# Minibinder variants against formylmethanofuran dehydrogenase subunit E

A phenylalanine in a loop was the only aromatic residue at this site on subunit E of formylmethanofuran dehydrogenase from the Methanomada group. Beside its loop lay a helix rich in basic residues and a second, largely hydrophobic helical patch. All structures and binding effects described here were computed, and none was measured in a laboratory.

Target sequence: MNIEIDTKPFLKYIRKIEKFTGFASPGSVIGTQMYMIAKKLLNFKEDEDIYVTCETSNCLPDAFQAICKSTIGNGKLSIYDTGKMAVTINKKGAPGETVKGVRIILDPNKTRDYPIIHKWYFNTEKVPAEKVIPELIKAGAKIYSWEYKDVKVPKNTKKVVKICKICKEPYIARNEYYVCPQCHNKKKEG

Starting binder, 89 residues: QSRFLQTRYLSYQFVKEMLNGGDPESQRLLREFKEILDAIERGESKDPAVRRRLKARLHRVRDEAAAAIDDPEDAEFVREIFDEVERFI

Here is the predicted structure of the unmutated complex.
């Protein structure tokens, strides 16, 4: 499937990100292009609820939060930090259901054809944003790879609140213990 | 500075797309906008007399560009871009 990035919608999404964060960055362009690719691959509509998992906390979460209102706070955006410039996007599904999603990654084998992008991506030297942004726009969808994948929608579970034995603060418990993650980690450092 | 350079490229591309640049008047407006952006980048607005002329020219081009755009939402987006560019004059 050949995917073209339509200029007018692209520019309107970039403007939304700029209003949200105060600036447009190379990550803003990448996030917008990934969103537009996923929209075509999954055939979702502008106002449709989508779920986004970012593999980095850098720039990509801001792009999706600004463009599609999938936020960390409303549970439609999450970060699973692998350090990769990649996202997985899926439509809404029922708890416990498996739904079709798409994982999109900025592909280093494809960025080799765009030396300014490649240098920026690998951080082998400092490349100013004003040099890389035009190249990202010129490249369009050509620098990304994607794969369809099954995404399991989490089942609804009751949150259990405990009081930490050490710091006396309430926290959402993930196990049988009564020591919060913060206090547990301090003991391991010590 | 660095933020202006990023905004300059995108601002130009957005205005170009909104004017839908086939007619002579749209081409003139886009050319004038580019000349203003280039003058800001070169630091010419540091001269107060040049700054005043750039602001006046920017406002004229903004108003003419917005008037040339049929879609009110797109015309407002163009006005917002010009207003942001003014911050760097």
């Amino acid at each position: 499937m050949n995917i073209e990035i339509d200029t007018k919608p692209f520019l309107k999404y970039i403007r939304k990100i700029e209003k949200f964060t105060g600036f447009a960055s190379p990550g803003s362009v990448i996030g917008t292009q990934m969103y537009m690719i996923a929209k075509k691959l999954l055939n979702f509509k502008e106002d449709e609820d989508i779920y986004v998992t970012c593999e980095t906390s850098n720039c990509l979460p801001d792009a999706f939060q600004a463009i599609c209102k999938s936020t960390i706070g409303n549970g439609k955006l999450s970060i699973y930090d692998t350090g990769k410039m990649a996202v997985t996007i899926n439509k809404k599904g029922a708890p416990g259901e498996t739904v079709k999603g798409v994982r999109i990654i900025l592909d280093p084998n494809k960025t080799r054809d765009y030396p300014i992008i490649h240098k920026w991506y690998f951080n082998t030297e400092k490349v100013p944003a004003e040099k890389v942004i035009p190249e990202l726009i010129k490249a369009g969808a050509k620098i990304y790879s994607w794969e369809y994948k099954d995404v399991k929608v989490p089942k609804n579970t009751k949150k259990v609140v405990k009081i930490c034995k050490i710091c006396k603060e309430p926290y959402i418990a993930r196990n049988e213990y009564y020591v919060c993650p913060q206090c547990h980690n301090k003991k391991k450092e010590g | 500075q660095s933020r202006f350079l990023q905004t300059r490229y995108l601002s130009y591309q957005f205005v170009k797309e909104m004017l839908n640049g086939g007619d002579p008047e749209s081409q003139r407006l886009l050319r004038e906008f580019k000349e203003i952006l280039d003058a800001i980048e070169r630091g010419e607005s540091k001269d107060p007399a040049v700054r005043r002329r750039l602001k006046a020219r920017l406002h004229r081009v903004r108003d003419e560009a917005a008037a040339a755009i049929d879609d009110p939402e797109d015309a407002e987006f163009v006005r917002e871009i010009f207003d942001e560019v003014e911050r760097f004059i």

The binder faced the target with helices 1 and 4. Each variant was built on the best design so far and compared with it.

1. Q13Y, in helix 1, left the binder about equally potent in predicted binding. Binder Q13 had only grazed target L11, whereas the tyrosine lay against target I137. Reaching this hydrophobic residue brought no clear advantage, and the starting design was retained.

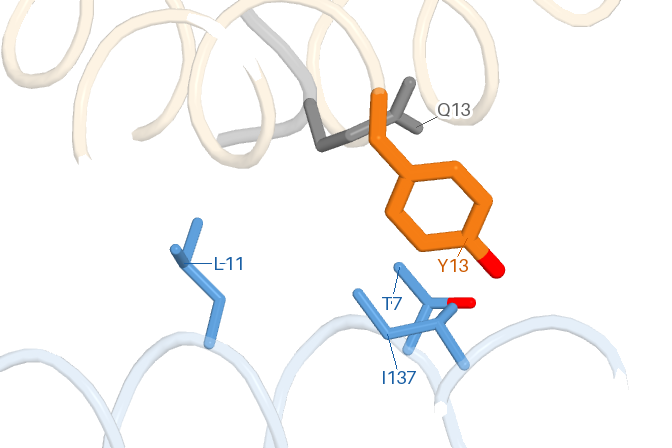
Binder mutation Q13Y, with the old side chain in gray, the new one in orange and target T7, L11 and I137 in blue. These views use one predicted model apiece and draw its polar contacts as dashes; some don't hold up in repeat predictions, and the text doesn't count them.

2. With Q6V, in helix 1, the predicted affinity rose sharply. The glutamine had rested against target A129, while valine nestled among target A24, A129, E130 and I133. A compact nonpolar side chain probably suited this mostly hydrophobic spot between loop and helix better than a flexible amide did. Binder S2 also gained a hydrogen bond to target E130, although binder Y9 lost contact with target I137 and binder E80 lost a backbone hydrogen bond with target R15. Q6V was carried forward.

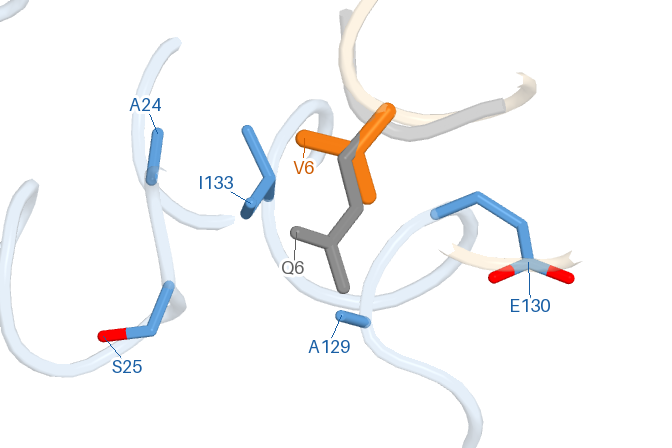
Q6V with target A24, S25, A129, E130 and I133.

3. Engineered together into helix 1, R3L and F14H greatly loosened modelled binding. Binder R3 had hydrogen-bonded to the backbone of target G22 and leaned on target F23, and binder F14 had covered target L11. The variant adopted a different pose, with the leucine against target I14, E18 and A24, and the histidine touching and hydrogen-bonding to target T7. Losing either the loop attachment or the hydrophobic contact could have been responsible. Neither mutation was kept.

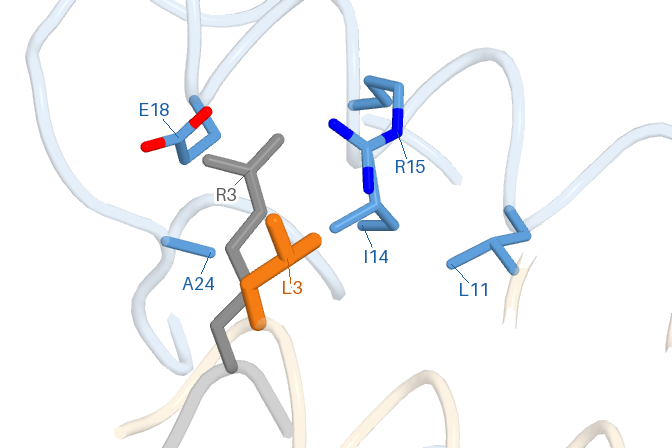
R3L with target L11, I14, R15, E18 and A24, the old binder superimposed on the new pose.

4. F14L on its own was predicted to render the binder far less potent than the best design so far. The leucine met target T7 instead of target L11, and the pose shifted. Binder V6 traded target A129 and E130 for target I14 and V29, binder L5 reached target I133, and binder S2 lost its hydrogen bond. In this background, the smaller side chain apparently could not hold helix 1 where the ring had held it. The variant was set aside.

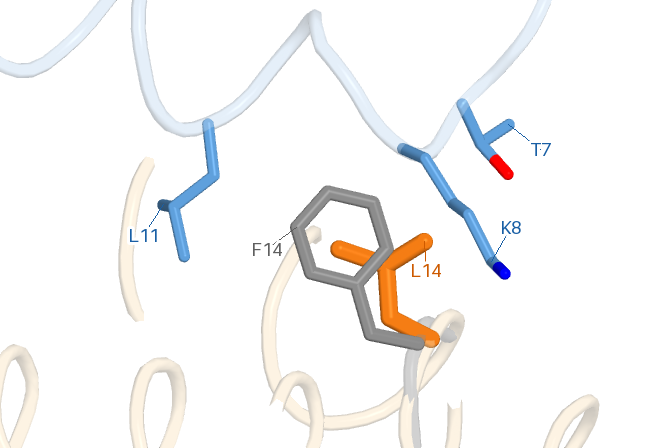
F14L with target T7, K8 and L11, the old binder superimposed on the new pose.

5. For F77Q, in helix 4, the computed affinity fell steeply. Binder F77 had lain against target K12, and with glutamine there the binder could not be placed reliably. A lysine carries a stretch of hydrocarbon below its charge, which an aromatic ring probably covered better than a polar amide could. Phenylalanine stayed.

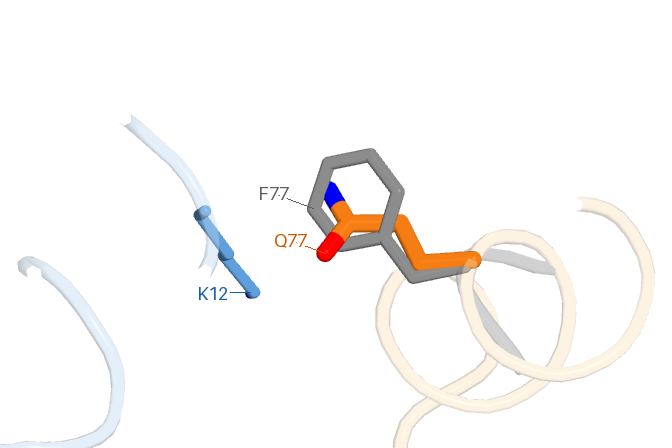
F77Q with target K12, the variant superimposed on the earlier design's pose.

6. Introduced into the best design so far, F14Q greatly loosened predicted binding. The ring that had met target L11 was gone, and no dependable binding arrangement emerged. A polar side chain was presumably a poor partner for that leucine, and the mutation was dropped.

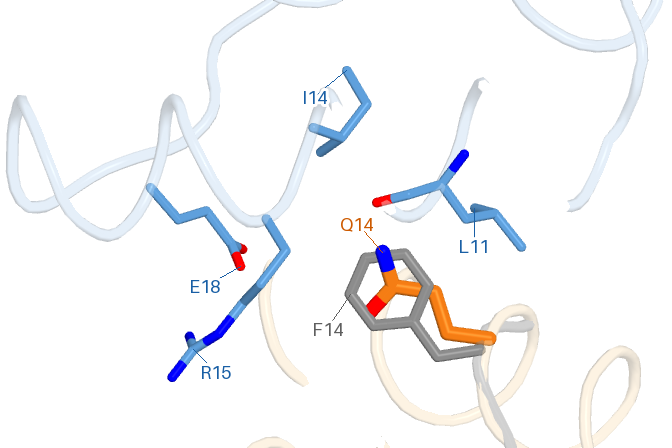
F14Q with target L11, I14, R15 and E18, the variant superimposed on the earlier design's pose.

7. F14V and E17I, both in helix 1, were predicted to make the binder much less potent. The valine still touched target L11, but the isoleucine met only target T7, where the glutamate had spanned target T7, K8 and L11. Binder S2 lost its hydrogen bond and binder D74 its packing against target K8, while binder Y9 regained target I137. Two β-branched residues may have covered the target helix less fully or destabilized helix 1, though their effects were not separated. Both were discarded.

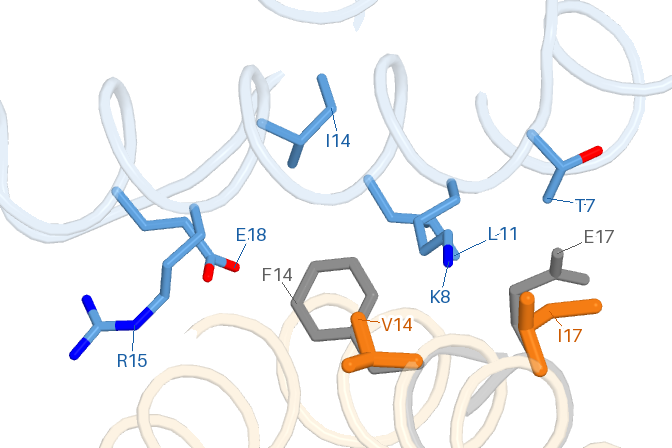
E17I and F14V with target T7, K8, L11, I14, R15 and E18.

8. With R3H, near the start of helix 1, the expected affinity was neither clearly raised nor lowered. Histidine kept the contact with target F23 but lacked the arginine's hydrogen bond to the backbone of target G22. That bond therefore seemed dispensable, at least while a flat side chain lay against the target's ring. Arginine remained.

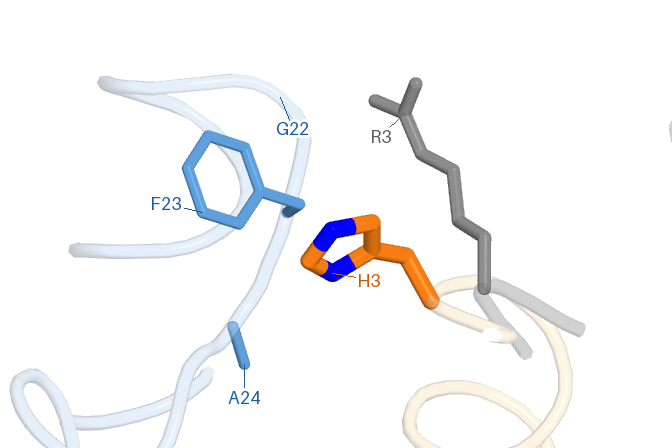
R3H with target G22, F23 and A24.

9. Built into helix 4, I81A tightened modelled binding. Both isoleucine and alanine only skimmed target R15, and binder D74 ceased to lie against target K8, so the contacts did not explain the gain. Alanine's small size or its strong preference for helices may have helped. I81A joined Q6V in the best design so far.

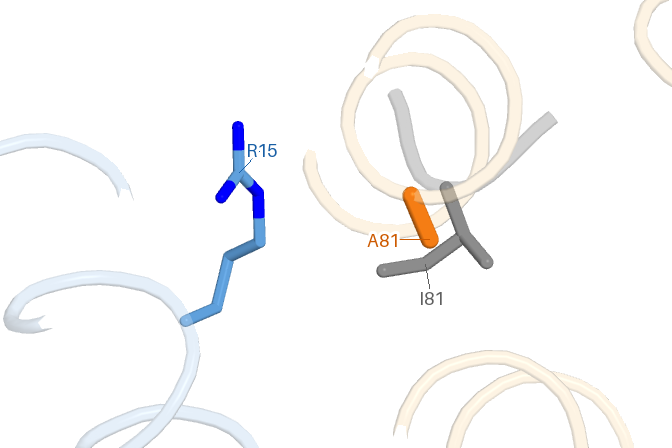
I81A with target R15.

10. E73K, in helix 4, was predicted to leave the binder far less potent. Binder E73 had formed a salt bridge with target K12, and the lysine variant had no well-defined placement on the target. Reversing the charge probably turned attraction into repulsion beside this basic helix. Glutamate was retained.

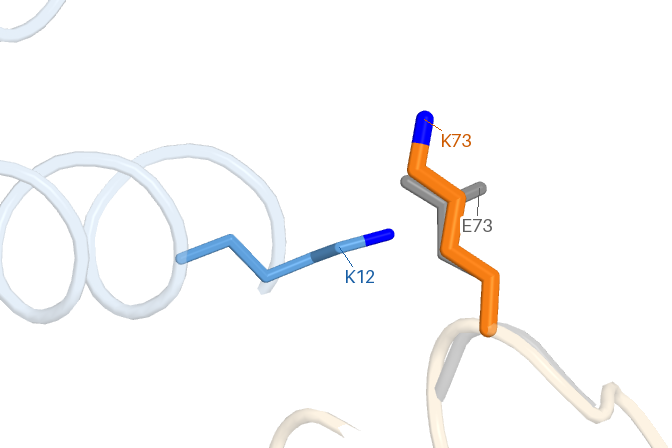
E73K with target K12, the variant superimposed on the earlier design's pose.

11. For Y9W, in helix 1, the computed affinity was lowered. Tyrosine had rested on target P134, and tryptophan reached both target P134 and I137. Elsewhere, binder E80 gained a salt bridge with target R15, but binder E84 came close to the similarly charged target E18. That repulsion, or an awkward fit of the larger ring, may have outweighed the added contacts. The mutation was not kept.

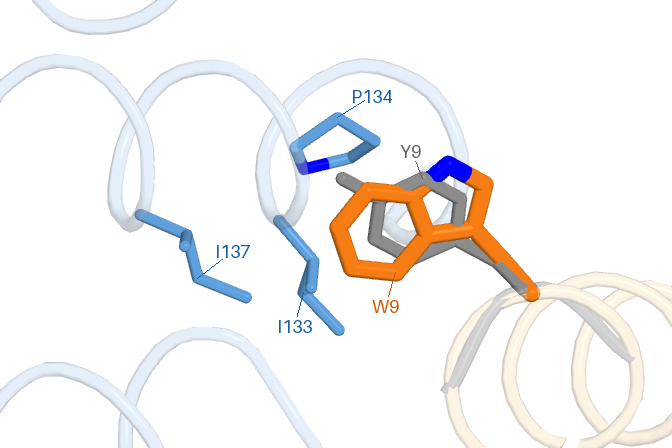
Y9W with target I133, P134 and I137.

12. Placed in helix 1, T7F greatly loosened predicted binding. The threonine had made no consistent contact, whereas phenylalanine pressed against target I14, R15 and E18. The pose shifted: binder V6 left target A129 and E130 for target I14, binder L5 moved onto target A129 and I133, and binder S2 lost its hydrogen bond. The ring seemed to act as a wedge that displaced helix 1, and threonine stayed.

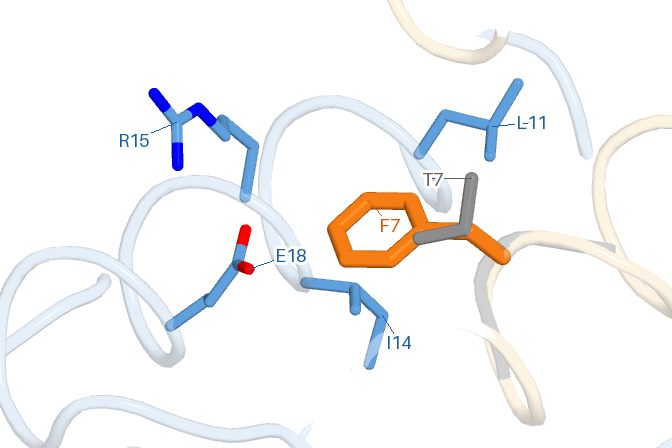
T7F with target L11, I14, R15 and E18, the old binder superimposed on the new pose.

13. F14L in helix 1, combined with E84Q in helix 4, was predicted to render the binder more potent. Binder F14 had contacted target L11 and K12, and the leucine contacted target L11 and R15. Binder E84 had scarcely reached target R15 and G22, whereas the glutamine lay along that arginine and hydrogen-bonded to both it and the glycine's backbone. Binder E80 gained packing and a salt bridge with target R15, and binder Q13 settled against target L11. Unlike a carboxylate, an amide can donate a hydrogen bond and would not repel target E18. F14L alone had fared badly in variant 4, before I81A, so its effect apparently depended on its surroundings. E84Q was not tried alone, and both mutations were carried forward.

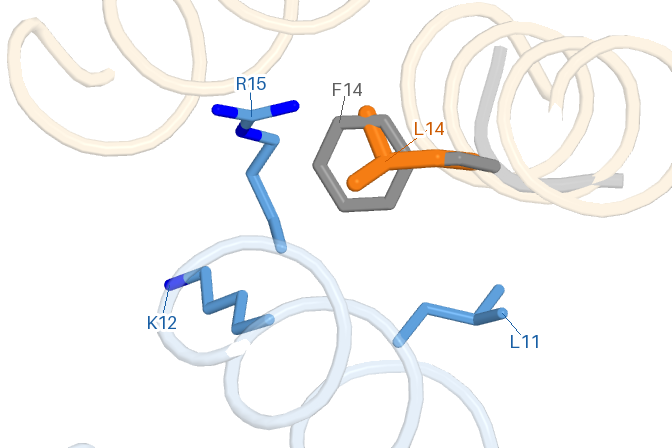
F14L with target L11, K12 and R15.

14. With Q13S, the predicted affinity stayed about level with that of the best design so far. Serine touched target L11 as glutamine had. Together with the tyrosine result, this suggested that binder position 13 tolerated very different sizes. Glutamine was kept.

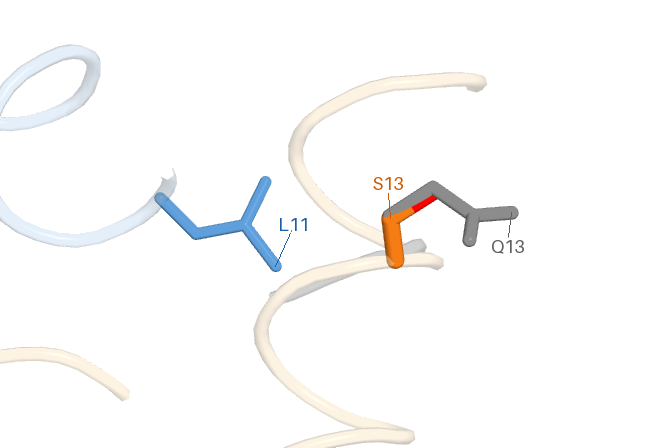
Q13S with target L11.

15. Engineered into the best design so far, Y9V greatly loosened computed binding. Valine met target I137 instead of target P134, and the binder slid. As in variant 4, binder V6 moved from target A129 and E130 to target I14 and V29, binder L5 met target I133, and binder S2 lost its hydrogen bond. Aromatic rings stack well on proline, and valine was probably too short to replace that support. Tyrosine remained.

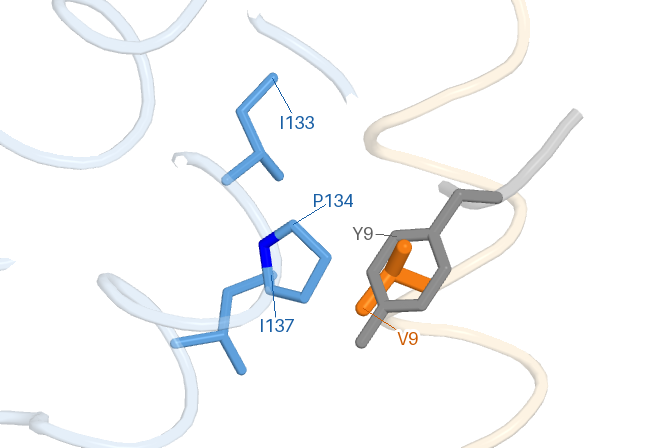
Y9V with target I133, P134 and I137.

16. E80Q and A81Q, both in helix 4, were predicted to make the binder much less potent. Binder E80 had lain against target R15 and formed salt bridges with target R15 and K19, but its replacement made no lasting contact. Binder Q81 touched and hydrogen-bonded to target R15, which alanine had only brushed. Binder L14, E73 and F77 lost their interactions with target R15, K12 and K16, respectively. Lost charge pairing, crowding around the arginine or both could have been the cause. The pair was dropped.

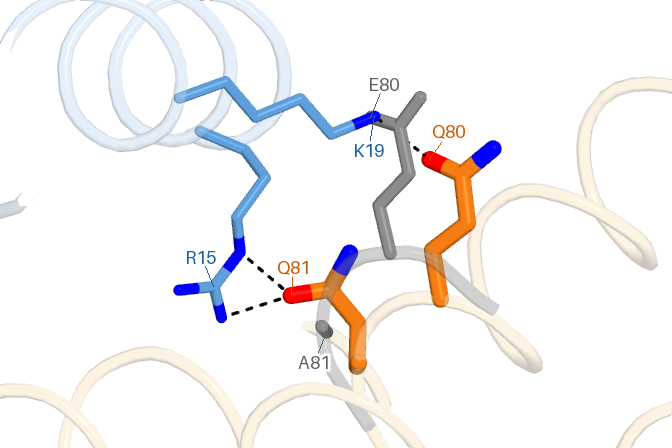
E80Q and A81Q with target R15 and K19.

17. For L14I, in helix 1, the modelled affinity fell sharply. Leucine had contacted target L11 and R15, while isoleucine kept only the former. Binder M18 lost its contact with target K12, binder E73 its salt bridge to that lysine, and binder F77 its contact with target K16. Because the two side chains are isomers, the likely cause was shape, with branching next to the backbone fitting less well. Leucine was retained.

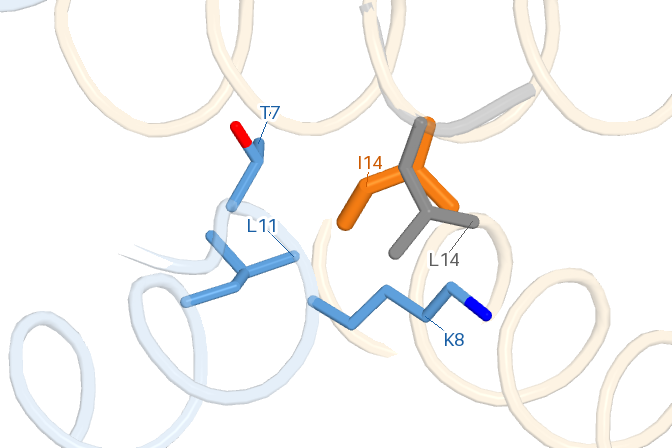
L14I with target T7, K8 and L11, the old binder superimposed on the new pose.

The best design overall was variant 13, which carried Q6V, F14L, I81A and E84Q. It was predicted to bind far better than the start, and its interface was modelled with confidence.

Final binder: QSRFLVTRYLSYQLVKEMLNGGDPESQRLLREFKEILDAIERGESKDPAVRRRLKARLHRVRDEAAAAIDDPEDAEFVREAFDQVERFI

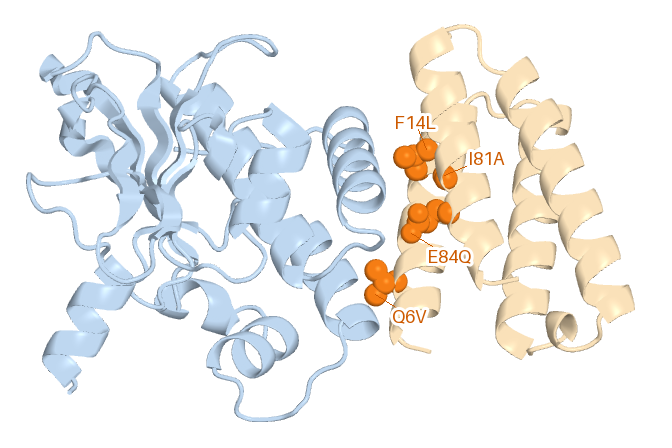
The final complex, with the target in pale blue, the binder in pale orange and the side chains that differ from the start as orange spheres.

## What the target wanted from a binder

On binder helix 1, the predictions favored a compact hydrophobic residue at position 6, among target A24, A129, E130 and I133. At position 9, tyrosine against target P134 outperformed both tryptophan and valine. Position 14 needed a hydrophobic partner for target L11: phenylalanine in the earlier background, or leucine alongside binder A81 and Q84. Position 3 accepted arginine or histidine against target F23, and position 13 was permissive.

On binder helix 4, the predictions favored acidic residues at positions 73, 74 and 80 facing target K8, K12, R15 and K19, with an aromatic ring at position 77 along the basic side chains. Position 74 was never varied, and position 80 changed only in a pair. The best design also had a small residue at position 81 and a neutral amide at position 84, which linked target R15 to the backbone of target G22.

The predictions argued against positive charge at binder position 73, glutamine at 14 or 77, β-branching at 14 and a bulky ring at 7. New contacts did not improve predicted binding when they came with a shift that pulled binder V6 away from target A129 and E130.